User: The target is an HTH arsR-type domain-containing protein from Alphaproteobacteria.

Target sequence: MTEPTAARVFQALADSTRRDMVERLTDHALSVSALAAPYDMSLTAVGQHLAILEAAELVVTQKTGRVRTCALTRSGFDILEGWLKARRSRWEQHLDRLGEILDDDHTF

Starting nanobody, numbered sequentially along the chain: QVQLVESGGALVQPGGSLRLSCAASGFTADEYVLRWYRQAPGKEREWVAGMSSSGTYTSYEDSVKGRFTISRDDARNTVYLQMNSLKPEDTAVYYCNVASDKQYWGQGTQVTVSS

Computed backbone of the complex, before any changes:
Amino acid sequence: MTEPTAARVFQALADSTRRDMVERLTDHALSVSALAAPYDMSLTAVGQHLAILEAAELVVTQKTGRVRTCALTRSGFDILEGWLKARRSRWEQHLDRLGEILDDDHTF
Amino acid sequence: QVQLVESGGALVQPGGSLRLSCAASGFTADEYVLRWYRQAPGKEREWVAGMSSSGTYTSYEDSVKGRFTISRDDARNTVYLQMNSLKPEDTAVYYCNVASDKQYWGQGTQVTVSS
């Protein structure tokens, strides 16, 4: 994945309201009006949050009749996981290499 | 032109019940959410209950779950909050809220729970 894609996921999850939306969607898909229930904001404002989450590939919205629903998608989470795993693996490789150098210091 | 008018607030003893009403007029929208909020003296306004446009999803703040019920009567354009097992900490001004492209608020109705 590219750095702009991971950056979008990080930006989307930086906001506490958007993290709460994601947490609630882990249990069920919800209509936009159901998702909005506990937030002190208009549905337009909720829609702006959802647009940010959708651009980060964390949610998808679909309209059926007059009802818009939203649900999590795997893609944004896979991007974030891949980014983290790549950095952790490089860090662990550097630690393993340091350990090898220290263990072999009296051969050099 | 959109008006929300709450009624039904009263002084009740602990353990008592009240039903709040919110009459709506001048409001139309394809998608919306119905909510009740409350504000106790010296505290920030807090969400109490909400209902989706379809009426099939309701949700409640933890401290009122099992005691309060949000409902509506579409024929009368009225939203209700049934409050049972009232406690002193439920004392607050209760506000009806409807949200679509923007939010609309009533002026509130006072609920006081005191022995």

All structures and binding effects here are computed, and none has been measured.

What happens with A99->S, D101->S and Q103->K together in CDR3?

Reply: Predicted affinity falls sharply. In the parent sequence, Q103 hydrogen-bonds to target D40 and rests against M41 and S42, the D101 backbone bonds to target T44, and A99 only grazes target M41, S42 and L43. The variant has no reliable pose, and the blame cannot be assigned to any one substitution.

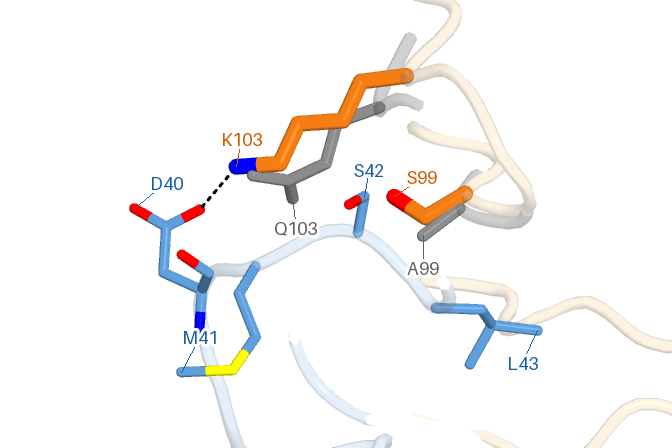
Q103->K and A99->S beside target D40, M41, S42 and L43, with old side chains gray, new ones orange and target residues blue. Throughout, dashed lines are the polar contacts of just the one model drawn; the discussion ignores those that don't recur across predictions.

User: What does V33->Y do in CDR1?

Reply: It comes out far behind in the prediction. The binder's V33 nestles against target S33, A36 and A37 on a helix, whereas the tyrosine variant cannot be placed with confidence. The ring is probably too bulky for that space.

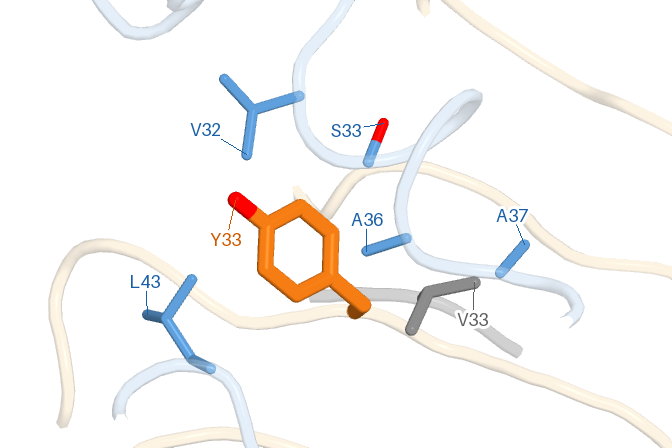
V33->Y with target S33, A36 and A37.

User: And R35->M, also in CDR1?

Reply: This variant is a much poorer predicted binder, with no dependable pose. R35 hydrogen-bonds to the backbone of target A36, A37, Y39 and M41, where the helix gives way to a loop. Arginine suits the exposed carbonyls typical of a helix end, and methionine has no side-chain donor to offer them.

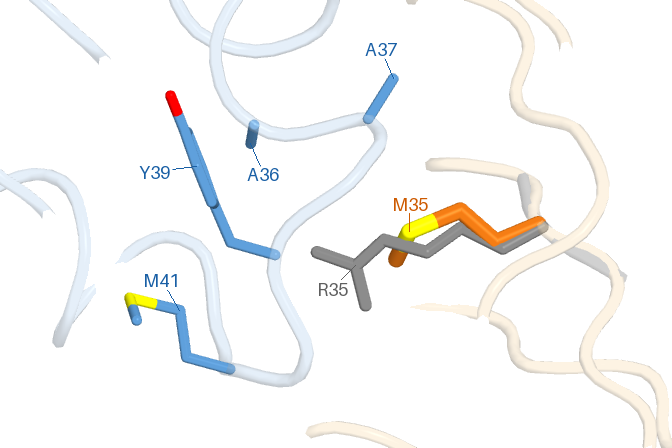
R35->M overlaid on the parent's pose, with target A36, A37, Y39 and M41.

User: How does S52->I fare in CDR2?

Reply: The modelled interface improves, and this becomes the parent sequence. Both side chains sit against target S33 and A34, but isoleucine may cover that small patch better. Meanwhile, the binder's E31 gains packing and a hydrogen bond with target S33, as its S53 stops bonding there.

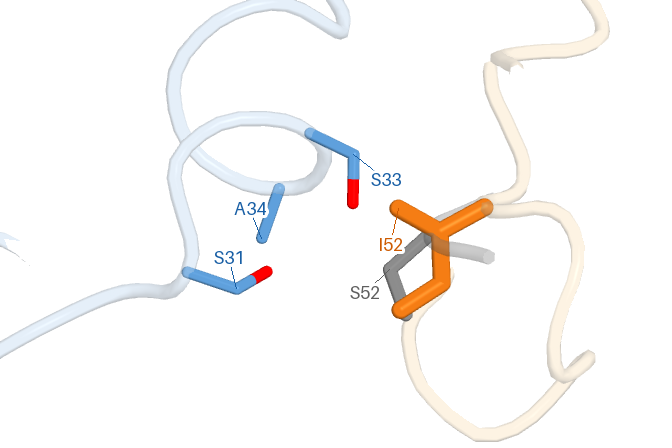
S52->I with target S31, S33 and A34.

User: What about Y57->V in the same loop?

Reply: It is expected to hurt. Y57 hydrogen-bonds to target R24 and lies against L30 and A34, while the shorter valine only brushes A34. The salt bridge from binder D30 to target R66 also disappears.

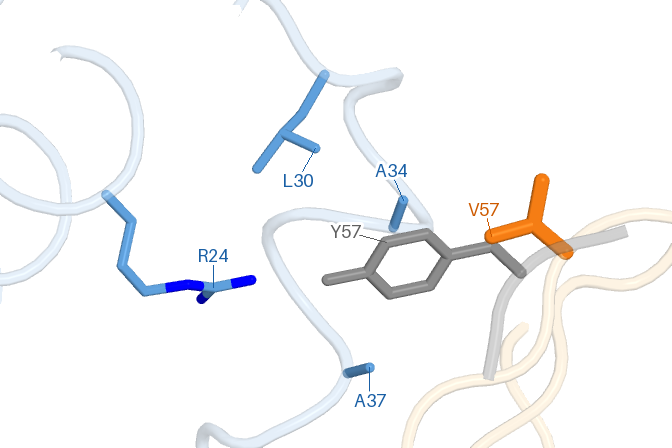
Y57->V with target R24, L30 and A34.

User: What is the effect of S53->D in CDR2?

Reply: Predicted affinity is essentially unchanged, so the parent sequence keeps S53. Neither residue holds a steady contact here. Elsewhere, binder E31 trades its hydrogen bond to target S33 for packing on L43, and binder V33 loses touch with target S33.

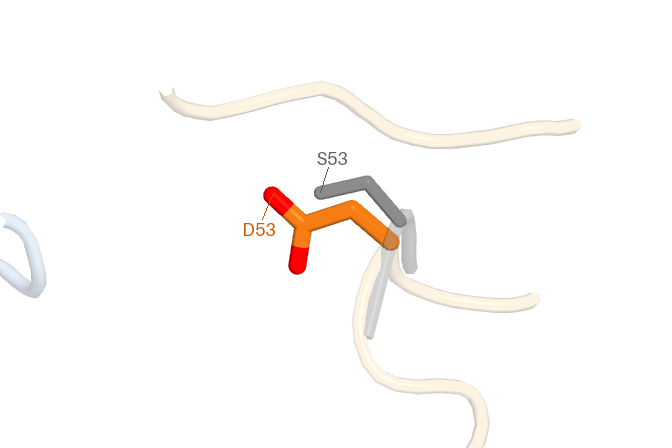
S53->D, with no target residue near enough to draw.

User: How about Y57->S?

Reply: Serine comes out behind in the prediction. It skims target A34, giving up tyrosine's contacts with R24 and L30, and binder D30 again loses its salt bridge. A hydroxyl seems to be of little use without the ring's reach.

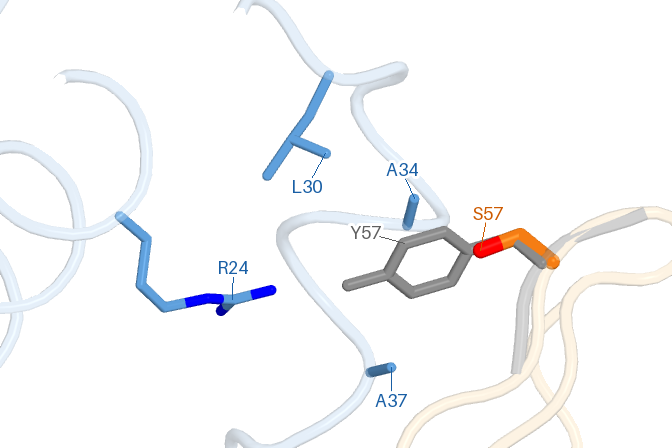
Y57->S with target R24, L30 and A34.

User: What follows from I52->N?

Reply: Predicted affinity falls. Asparagine still meets target S33 and A34, but its polar amide gains no hydrogen bond, which may make it a worse fit than isoleucine. Binder V33 also slips off target S33, while E31 picks up target L43.

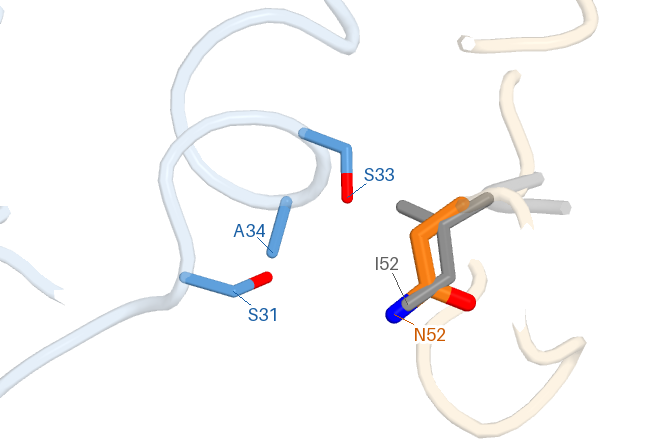
I52->N with target S31, S33 and A34.

User: And Q103->R in CDR3?

Reply: The result is a poorer predicted binder. Glutamine hydrogen-bonds to target D40 and touches M41 and S42. Arginine keeps that packing, bonds to the D40 backbone and forms a salt bridge with its side chain, so the contacts do not explain the decline. Binder R45 already pairs with D40, and a further positive charge may add little.

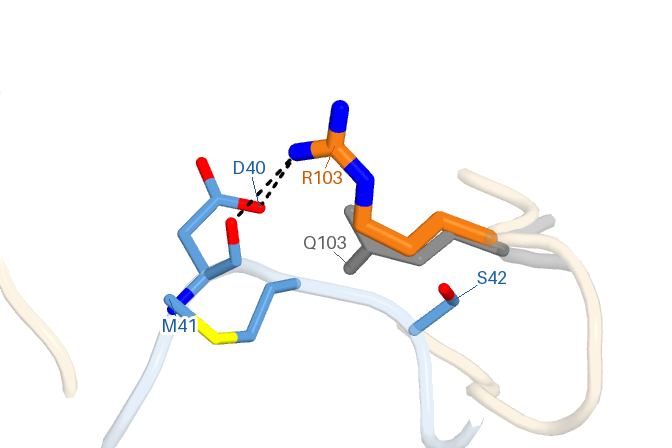
Q103->R with target D40, M41 and S42.

User: What does D101->L do in that loop?

Reply: The modelled interface deteriorates. In this parent sequence, D101 makes only glancing contact with target S42 and T44, whereas L101 bonds to T44 through its backbone. That does not account for the loss, though leucine's greasy side chain gains no packing and may be left exposed.

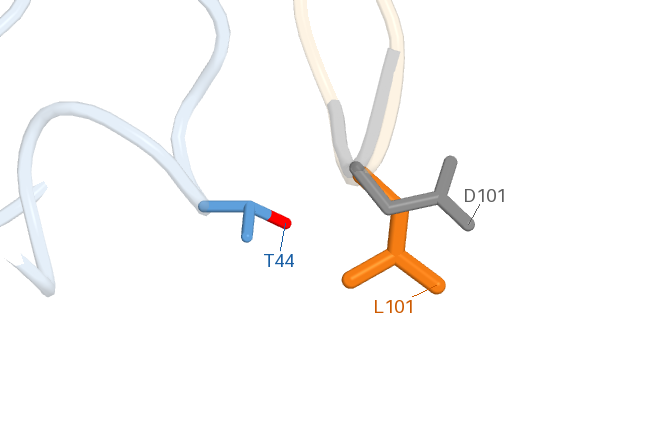
D101->L with target T44.

User: What about combining I52->A and S54->E in CDR2 with S100->F in CDR3?

Reply: The combination comes out ahead in the prediction, and all three substitutions enter the parent sequence. A52 keeps the contact with target S33 and A34. S54 had no lasting partner, but the longer E54 hydrogen-bonds to target S31 and S33 and leans on V67. F100 extends serine's backbone pairing with target L43 to include T44.

Binder E31 and V33 both leave target S33, and E31 bonds to the backbone of target R68. No single substitution can be given the credit.

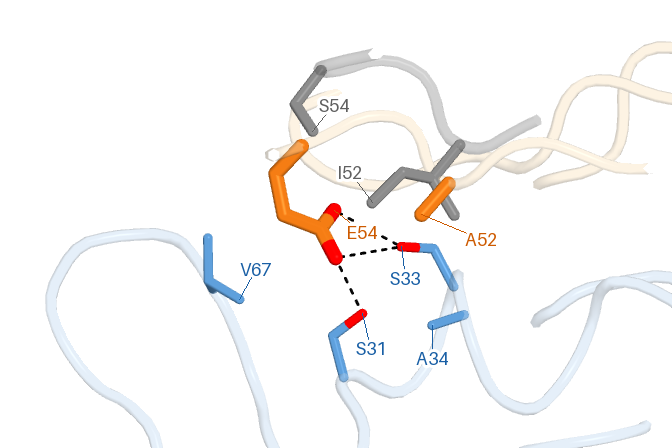
I52->A and S54->E with target S31, S33, A34 and V67.

User: How does R35->L fare?

Reply: Predicted affinity drops steeply, and no trustworthy pose emerges. Like methionine, leucine cannot reproduce arginine's hydrogen bonds to the backbone of target A36, A37, Y39 and M41. This suggests that hydrophobic bulk cannot replace those donors.

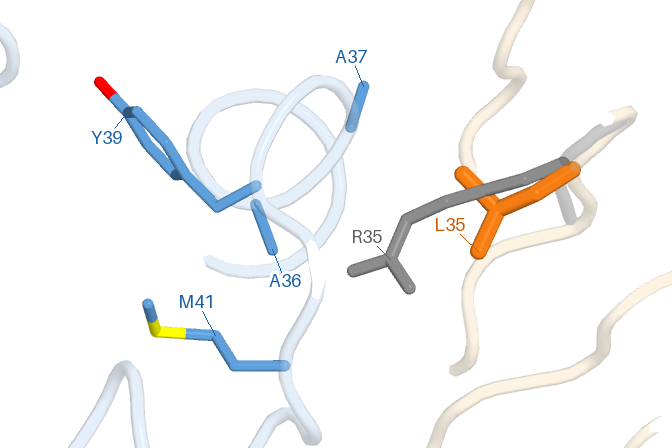
R35->L overlaid on the parent's pose, with target A36, A37, Y39 and M41.

User: And D30->L in CDR1?

Reply: It is expected to hurt badly. D30 packs against target R66 and forms a salt bridge with it, while the uncharged leucine finds no stable partner. Binder E31 and Y57 also lose their hydrogen bonds to target R68 and R24, and binder Y37 leaves target D40. Binder V33 and R35 gain some packing, but the lost charge pair may have been anchoring this side of the interface.

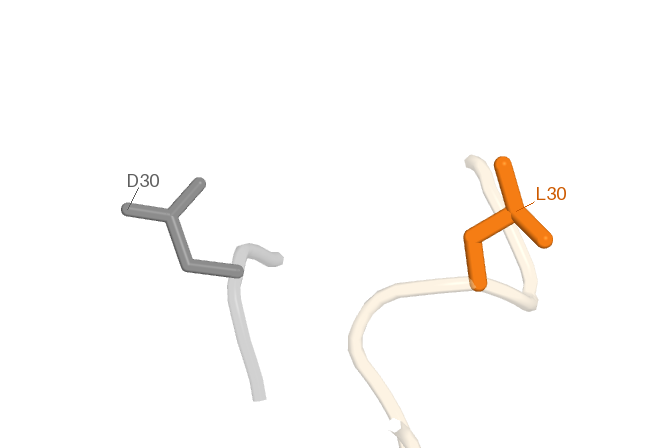
D30->L with the old binder overlaid on the new pose and no target residue near enough to draw.

User: What does S53->D do in the current parent sequence?

Reply: Here it gives a better predicted binder and is carried forward. S53 hardly reaches target S33, whereas D53 hydrogen-bonds to target S31, as binder E54 lets go of S31, S33 and V67. The backbone of binder Y32 now bonds to target S33, and binder Y37 to the backbone of target Y39. Since this substitution was neutral earlier, its value seems to depend on the surrounding residues.

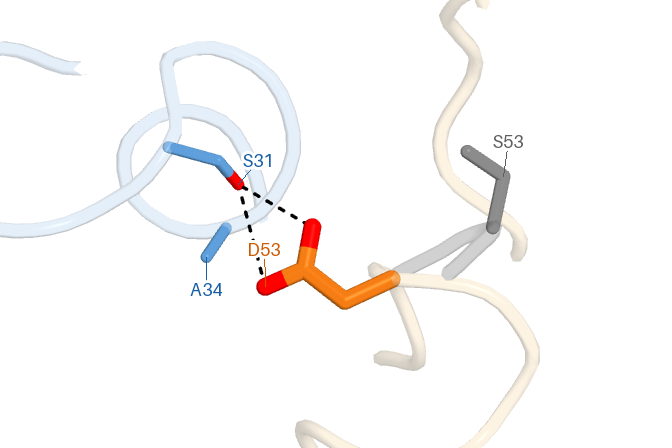
S53->D with the old binder overlaid on the new pose, beside target S31 and A34.

User: What happens with F100->G?

Reply: The prediction is about level, and F100 stays. Glycine retains the backbone pairing with target L43, though not with T44. Binder Q103 loses its bond to the target's D40 backbone and gains packing on S42. Position 100 appears to work mainly through its backbone.

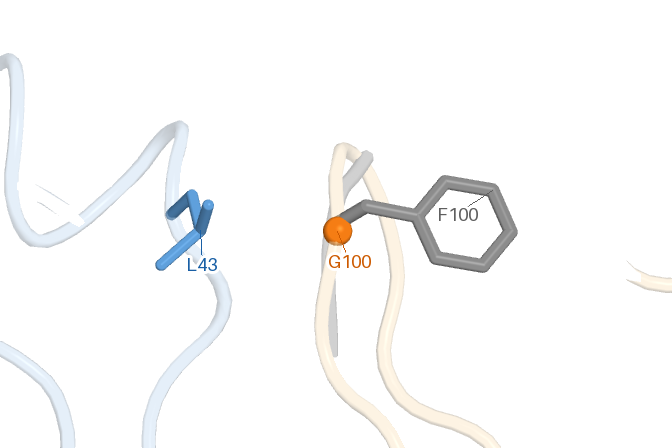
F100->G with target L43.

User: And Y57->L?

Reply: The modelled interface deteriorates severely. Leucine rests on target A34 but loses tyrosine's hydrogen bond to R24 and its contact with L30. Binder D30 and E31 stop packing against target R66 and V67, and D53 loses its bond to target S31. Together with valine and serine, this suggests that the site needs both the ring's reach and its polar tip.

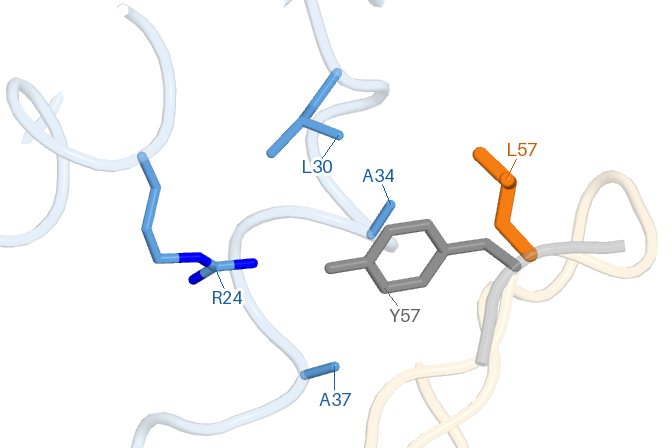
Y57->L with target R24, L30 and A34.

User: Which design is best overall, and what does this target want?

Reply: The best carries S52->A, S53->D, S54->E and S100->F. It is a far better predicted binder than the start, with a confidently modelled interface.

Final sequence: QVQLVESGGALVQPGGSLRLSCAASGFTADEYVLRWYRQAPGKEREWVAGMADEGTYTSYEDSVKGRFTISRDDARNTVYLQMNSLKPEDTAVYYCNVAFDKQYWGQGTQVTVSS

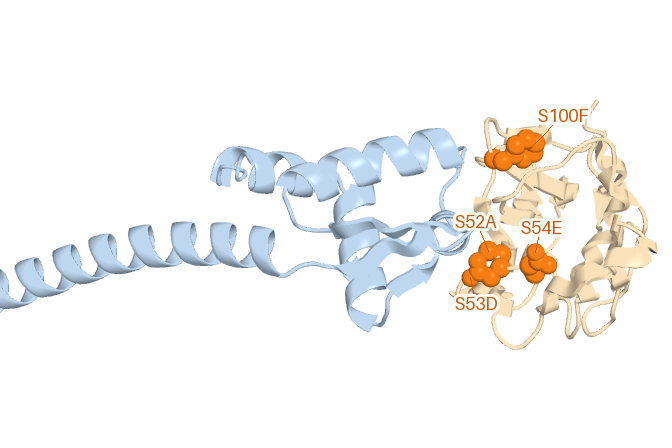
The whole final complex, with the target pale blue, the binder pale orange and side chains that differ from the start as orange spheres.

The predictions favor arginine at binder position 35 for the target backbone at A36, A37, Y39 and M41, tyrosine at 57 for target R24, L30 and A34, and aspartate at 30 for target R66. Against the target's helix, they favor compact valine at 33 and a nonpolar residue at 52. Aspartate at 53 can engage target S31, given suitable neighbors.

In CDR3, they favor keeping D101 and Q103, while position 100 pairs with target L43 through its backbone and tolerates very different side chains. Binder Y37, R45 and W47 hold the target's A37 to D40 stretch, and binder E31 pairs with target R68, though none of these was varied. The changes predicted to be most costly, and so best avoided, are hydrophobic replacements at 30 or 35, a bulky ring at 33, leucine in place of Y57, and the combined A99->S, D101->S and Q103->K.